The starting design is a 92-residue minibinder that lays two helices and an extended loop against a DUF2922 domain-containing protein from Bacillota. All structures and outcomes described here are predicted by modelling, with no experimental test.

Target sequence: MAATLEMVFRNEAGKTSTISLADPKDGLTQAQVQAVMQDIITRNIFHTSNGNLVEFADARVRTSETVSLS

Starting binder: SEAELIALLKRHFETAARLMRKAAGGELVVAPNDDPIEVPVEAIERHPREAVDAAIILQRGIFSLLTPKAAADPDVRESRRLLRRIKVVAAQ

Binder Phe13, Met20, Ile37 and Leu58 surround target Phe46, while binder Leu65 occupies a hydrophobic pocket between a target strand and helix. Binder Asp34 and Asp35 form hydrogen bonds around the strand carrying target Thr16 and Thr18. Each step makes replacements in the parent, the best design so far.

## Step 1: Pro36Ala/Glu38Asp

In the binder's loop, Pro36 grazes target His47 and Thr48, while Glu38 rests on both and hydrogen-bonds to His47. With Pro36Ala/Glu38Asp in place, predicted binding is weaker than for the parent, which is retained. Asp38 keeps only the backbone bond to target His47. Its shorter reach may matter, as may the loss of proline's rigidity.

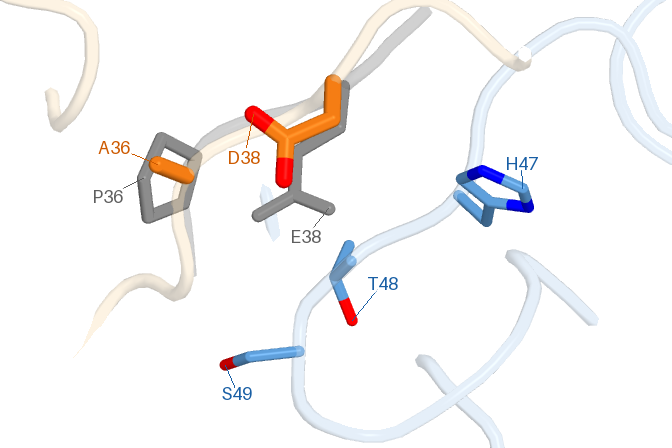
Pro36Ala/Glu38Asp beside target His47, Thr48 and Ser49, with old side chains gray, new ones orange and target residues blue. Throughout, dashed lines are the polar contacts of just the one model drawn; the text goes by what most predictions agree on, which may be fewer bonds.

## Step 2: Ile37Trp/Leu65Glu

Binder Ile37 touches target Ile19 and Phe46; Leu65, on the binder's third helix, meets target Leu5, Leu28, Val33 and Val36. The binder bearing Ile37Trp/Leu65Glu is predicted to engage far less tightly and is dropped. No reliable bound arrangement emerges. A buried charge or an oversized ring could each be responsible.

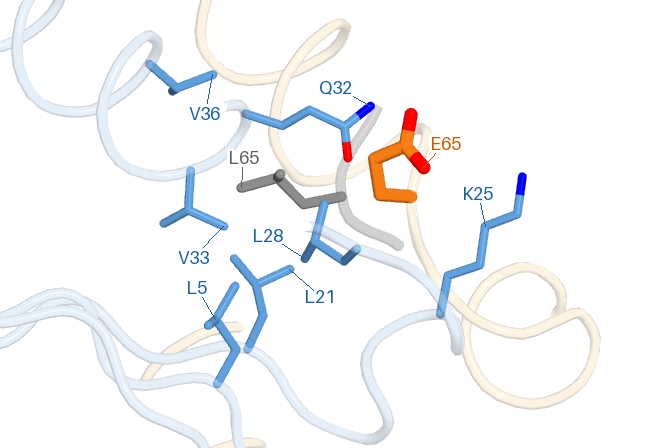
Leu65Glu with target Leu5, Leu28, Val33 and Val36.

## Step 3: Ala24Gly

Binder loop residue Ala24 contacts target Ala2 and Ala3, and its backbone bonds to Thr4. The Ala24Gly variant seems, in the model, to bind about as strongly as the parent, which stays. Those contacts vanish, but binder Met20 and Ala23 gain others around target Leu21, perhaps compensating.

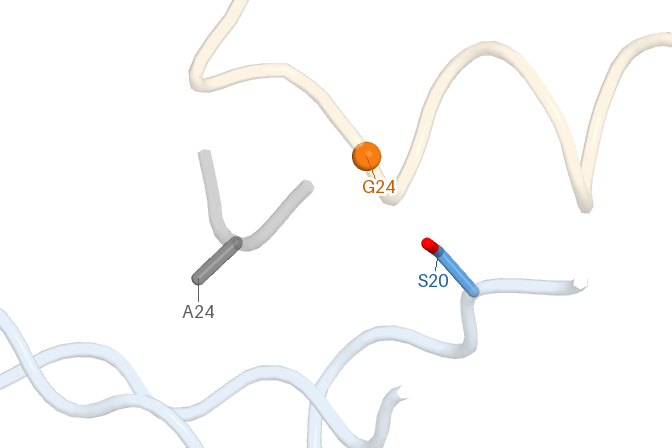
Ala24Gly near target Ser20, with the old binder laid onto the new pose.

## Step 4: Met20Tyr/Leu65Ile/Leu66Met

Met20, on the binder's first helix, touches target Ile19 and Phe46. Binder Leu65 fills the pocket, and its neighbor Leu66 meets target Leu21. Following these replacements, computed binding is reduced, and the parent stands. Tyr20 adds target Leu21, Met66 loses it, and Ile65 loses target Leu5, Val33 and Val36. Poorer pocket filling is a plausible contributor.

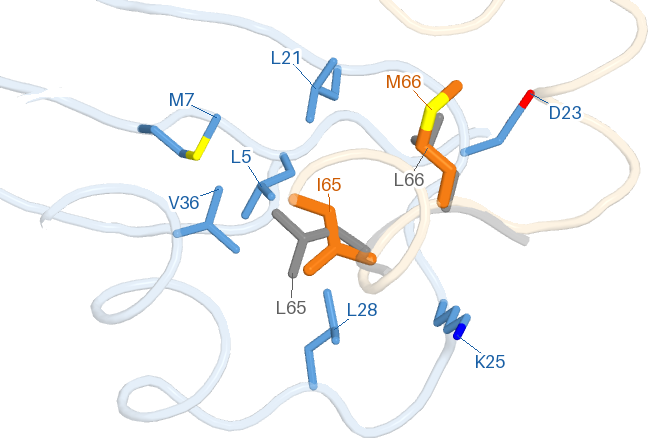
Leu65Ile/Leu66Met among target Leu5, Leu21, Leu28 and Val36.

## Step 5: Met20Ala/Leu65Val/Thr67Met

Binder Met20 and Leu65, both in hydrophobic contacts, change together with Thr67, a loop residue bonded to target Asp23. Predicted binding goes down sharply, so none is kept. Ala20 no longer reaches target Phe46, Val65 retains only target Val36, and Met67 loses the Asp23 bonds. Shrinking two hydrophobic side chains probably leaves gaps, though the effects cannot be separated.

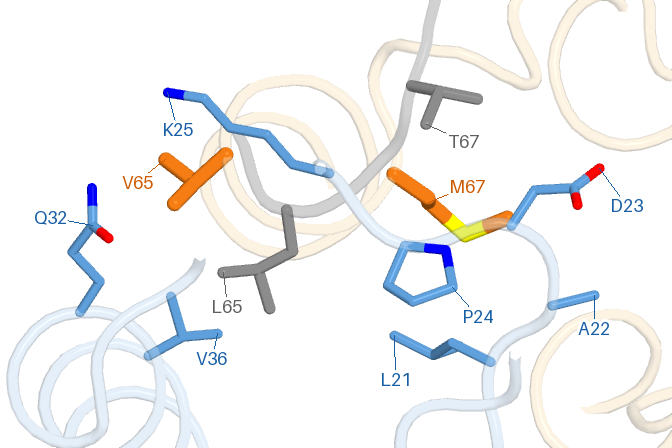
Leu65Val/Thr67Met with target Leu21, Asp23, Lys25 and Val36.

## Step 6: Leu65Tyr

Here the binder's pocket leucine changes alone. With Leu65Tyr in place, modelled binding is much weaker than for the parent, which is retained. Tyr65 reaches target Leu21 and bonds to the Gln32 backbone but loses Val36, and binder Met20 loses its backbone bond to target Ser20. The ring apparently fits only by shifting the binder.

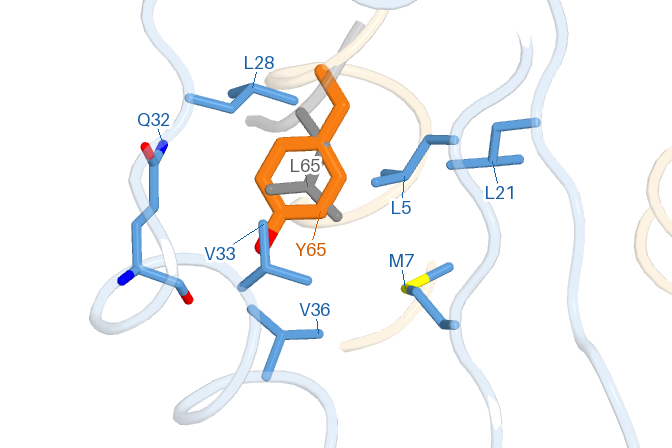
Leu65Tyr among target Leu5, Leu21, Leu28, Gln32, Val33 and Val36.

## Step 7: Leu19Phe

Leu19, on the binder's first helix, only brushes target Ser20 and Leu21. The binder bearing Leu19Phe is predicted to engage more tightly and becomes the parent. Both Phe19 and binder Met20 now lie against target Leu21, suggesting that the larger side chain improves cover of this hydrophobic strand residue.

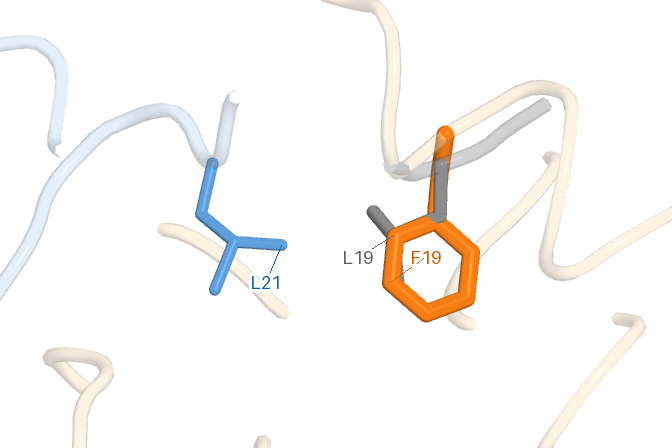
Leu19Phe beside target Leu21.

## Step 8: Asp34Asn/Pro36Asn

Binder Asp34 hydrogen-bonds to target Thr16 and Thr18, whereas binder Pro36 makes only glancing contact. The Asp34Asn/Pro36Asn variant appears in the model to bind far less strongly and is set aside. Asn34 moves to target Ile19 and Ser20, and binder Phe19 loses target Leu21. The carboxylate, the proline or both may hold the loop in register.

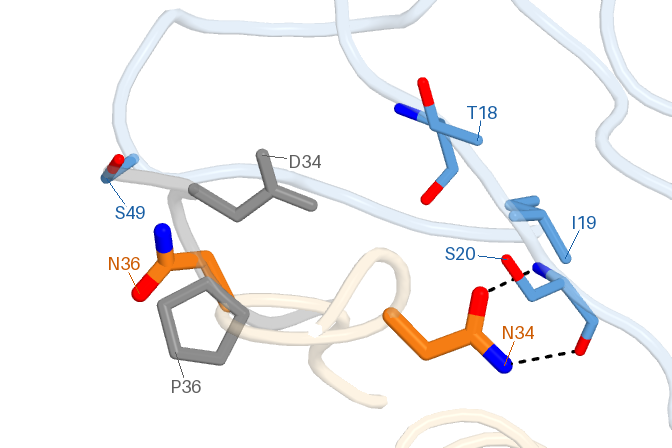
Asp34Asn/Pro36Asn with target Thr18, Ile19, Ser20 and Ser49, the old binder laid onto the new pose.

## Step 9: Met20Trp

Binder Met20 contacts target Ile19, Leu21 and Phe46 and pairs with the Ser20 backbone. Following Met20Trp, predicted binding is greatly reduced, so methionine stays. Trp20 loses Leu21 and the backbone bond, and binder Ala24 loses its contacts too. The rigid indole probably disturbs the fit along the target strand.

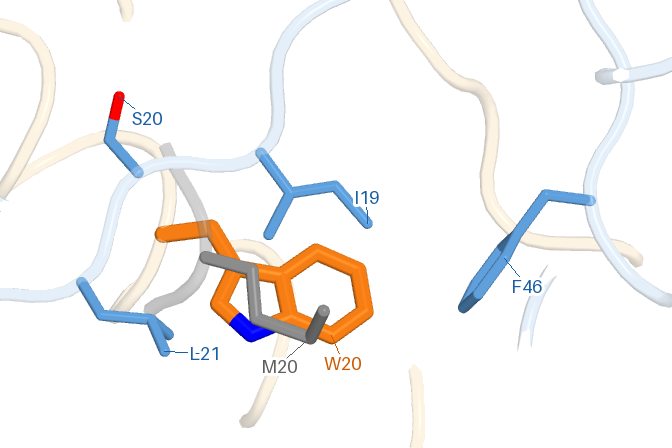
Met20Trp with target Ile19, Ser20, Leu21 and Phe46.

## Step 10: Thr67Ala

Binder Thr67 bonds to target Asp23 through both backbone and hydroxyl, and touches target Lys25. With Thr67Ala, computed binding stays about level, and the parent stands. Ala67 preserves the backbone bond, which suggests that the hydroxyl adds little.

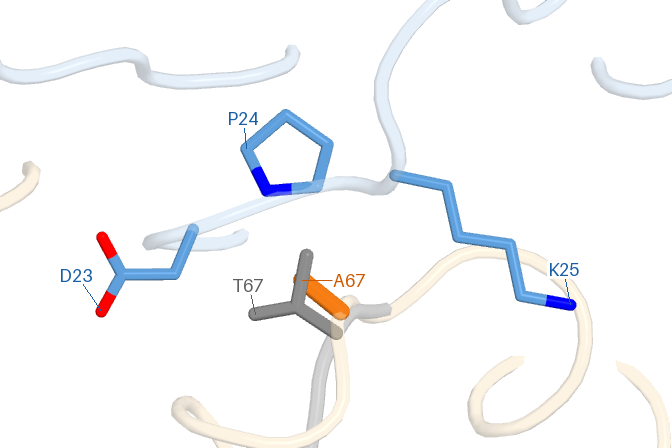
Thr67Ala beside target Asp23, Pro24 and Lys25.

## Step 11: Pro40Asn/Ile57Ser

Binder loop residue Pro40 rests on target Ile45, and Ile57, on the third helix, lies against target Asp39 and Arg43. With Pro40Asn/Ile57Ser in place, predicted binding is stronger, and both are carried forward. Asn40 bonds to the backbones of target Asn44 and Ile45, while Ser57 bonds to target Asp39. Either may help: asparagine offers donors that proline lacks, and serine suits charged neighbors.

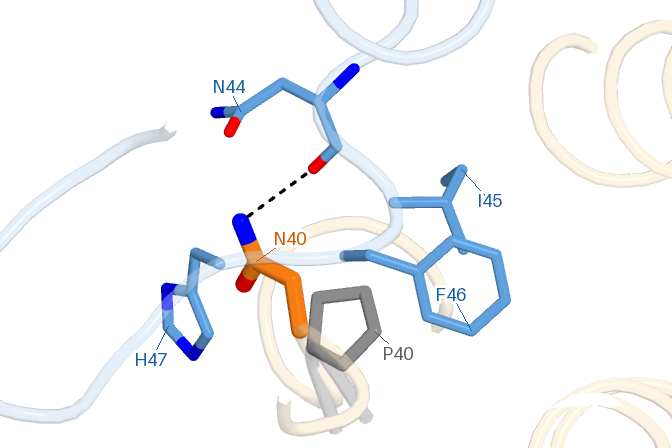
Pro40Asn along target Asn44, Ile45, Phe46 and His47.

## Step 12: Lys22Ser/Ser57Asn

Binder loop residue Lys22 skims the target near Ser20; binder Ser57 bonds to target Asp39 and touches Arg43. The binder bearing Lys22Ser/Ser57Asn is expected to engage about as tightly as the parent, which is kept. Ser22 makes no lasting contact and Asn57 loses the Asp39 bond, but a salt bridge from binder Asp53 to target Arg43 may offset this.

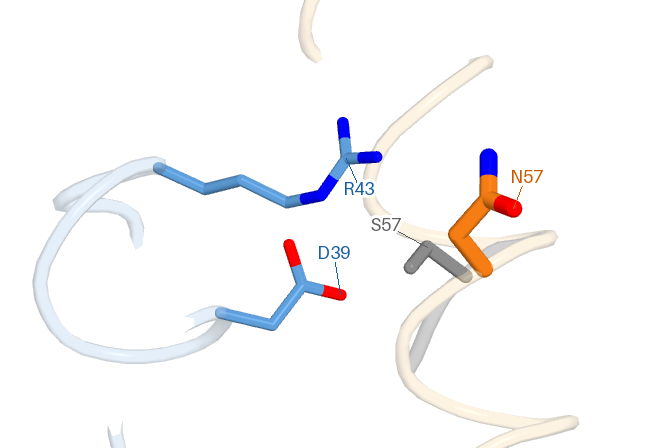
Ser57Asn with target Asp39 and Arg43.

## Step 13: Met20Tyr/Glu38Phe/Ala54Trp

Binder Met20 and Glu38 pair with the backbones of target Ser20 and His47, respectively, and third-helix Ala54 touches target Arg43 and Ile45. The triple variant seems, by prediction, to bind far less strongly and is dropped. Phe38 and Trp54 gain no partners, and Tyr20 loses the Ser20 bond. Combined crowding is plausible, since Tyr20 keeps that bond in step 4.

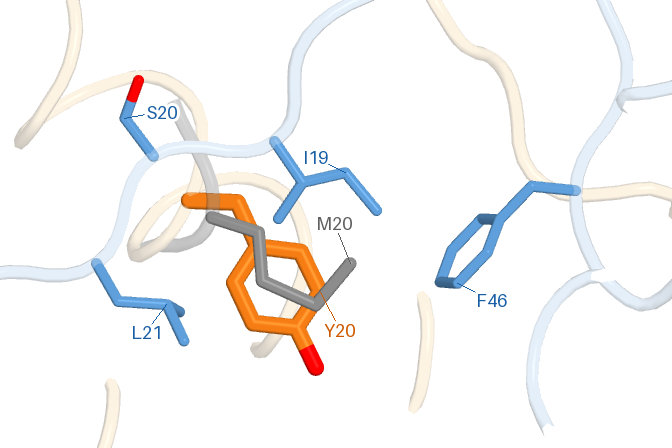
Met20Tyr with target Ile19, Ser20, Leu21 and Phe46.

## Step 14: Leu58Ala/Leu66Pro

Leu58, on the binder's third helix, contacts target Ile40 and Phe46, and binder Leu66 meets target Leu21. With Leu58Ala/Leu66Pro, modelled binding goes down, and the parent stays. Pro66 still touches Leu21, but Ala58 has no steady partner. A cavity is a likely cost, although proline may also constrain the loop.

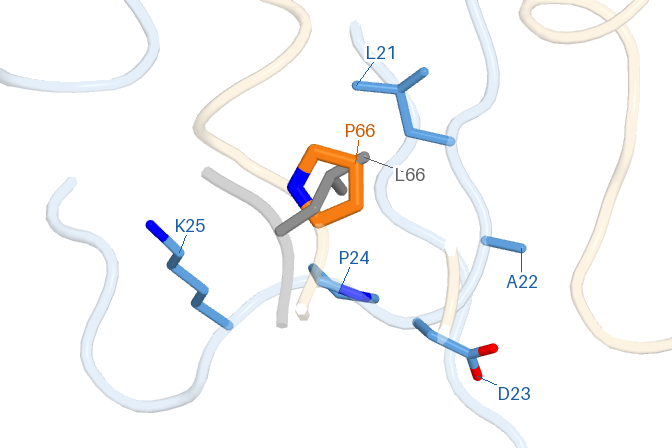
Leu66Pro beside target Leu21 through Lys25.

## Step 15: Ala16Leu/Phe19Leu/Ala43Arg

On the binder's first helix, Ala16 grazes target Phe46 and Phe19 covers target Leu21; on its second, Ala43 brushes target Asn44 and Ile45. Following these replacements, predicted binding is enhanced, giving a new parent. Binder Arg43 lies along Asn44 and Ile45 and bonds to the backbone of target Arg43, while binder Leu16 and Leu19 make only light contact. Arginine's reach may explain the gain despite the loss of Phe19, but it is not tested alone.

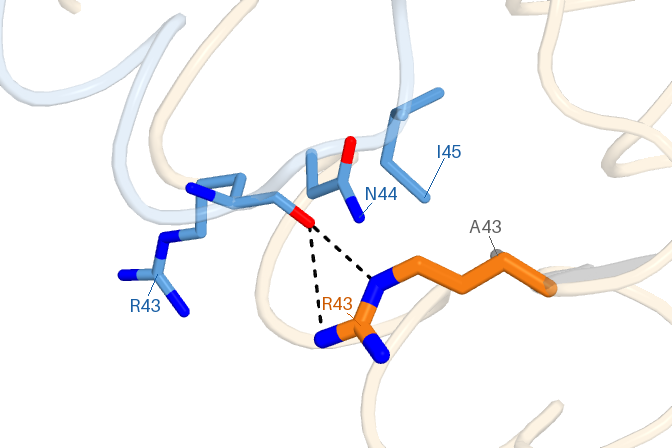
Binder Ala43Arg beside target Arg43, Asn44 and Ile45.

## Step 16: Ile37Val/Leu58Met/Leu66Pro

Binder Ile37 touches target Ile19 and Phe46; Leu58 spans target Asp39, Ile40, Arg43, Ile45 and Phe46; and Leu66 meets target Leu21. With all three replacements in place, computed binding is weaker, and the parent is retained. Val37 keeps its partners, but Met58 loses Asp39 and Ile45, and Pro66 loses Leu21. Looser packing and lost backbone bonds to target Ser20 and Ala22 may both contribute.

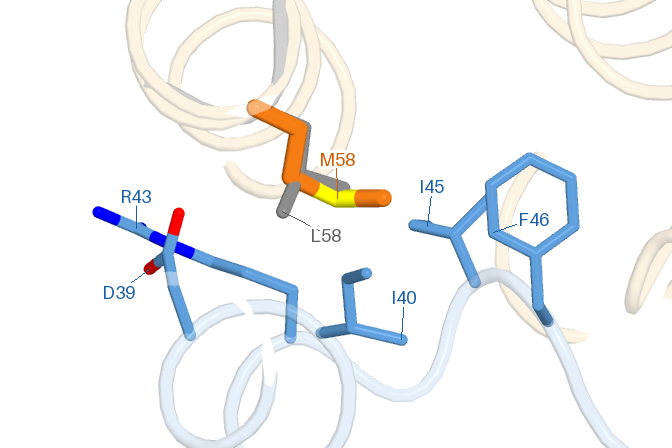
Leu58Met among target Asp39, Ile40, Arg43, Ile45 and Phe46.

## What this target wants

The best design comes from step 15. It differs from the start by Ala16Leu/Pro40Asn/Ala43Arg/Ile57Ser and is predicted to bind far more strongly, with a confidently modelled interface.

Final binder: SEAELIALLKRHFETLARLMRKAAGGELVVAPNDDPIEVNVERIERHPREAVDAAISLQRGIFSLLTPKAAADPDVRESRRLLRRIKVVAAQ

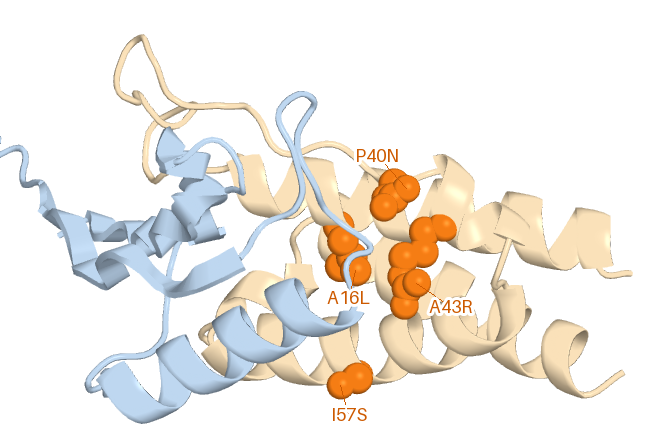
The final complex, with the target pale blue, the binder pale orange and side chains that differ from the start as orange spheres.

The predictions favor medium-sized hydrophobic side chains at the center: binder Leu65 in the pocket lined by target Leu5, Leu28, Val33 and Val36, and binder Met20, Ile37 and Leu58 joining Phe13 around target Phe46. At the edges they favor hydrogen bonding, with binder Asp34 and Asp35 along the target strand, and binder Asn40, Arg43 and Ser57 facing target Asp39 through Ile45, although these last three are supported only in combinations. Binder positions 24 and 67 tolerate smaller residues.

The clearest things to avoid are tyrosine at binder position 65 and tryptophan at 20. Combined replacements also argue against charge or beta-branching at 65, alanine at 20 or 58, proline at 66, and disturbing the binder's loop at Asp34 and Pro36.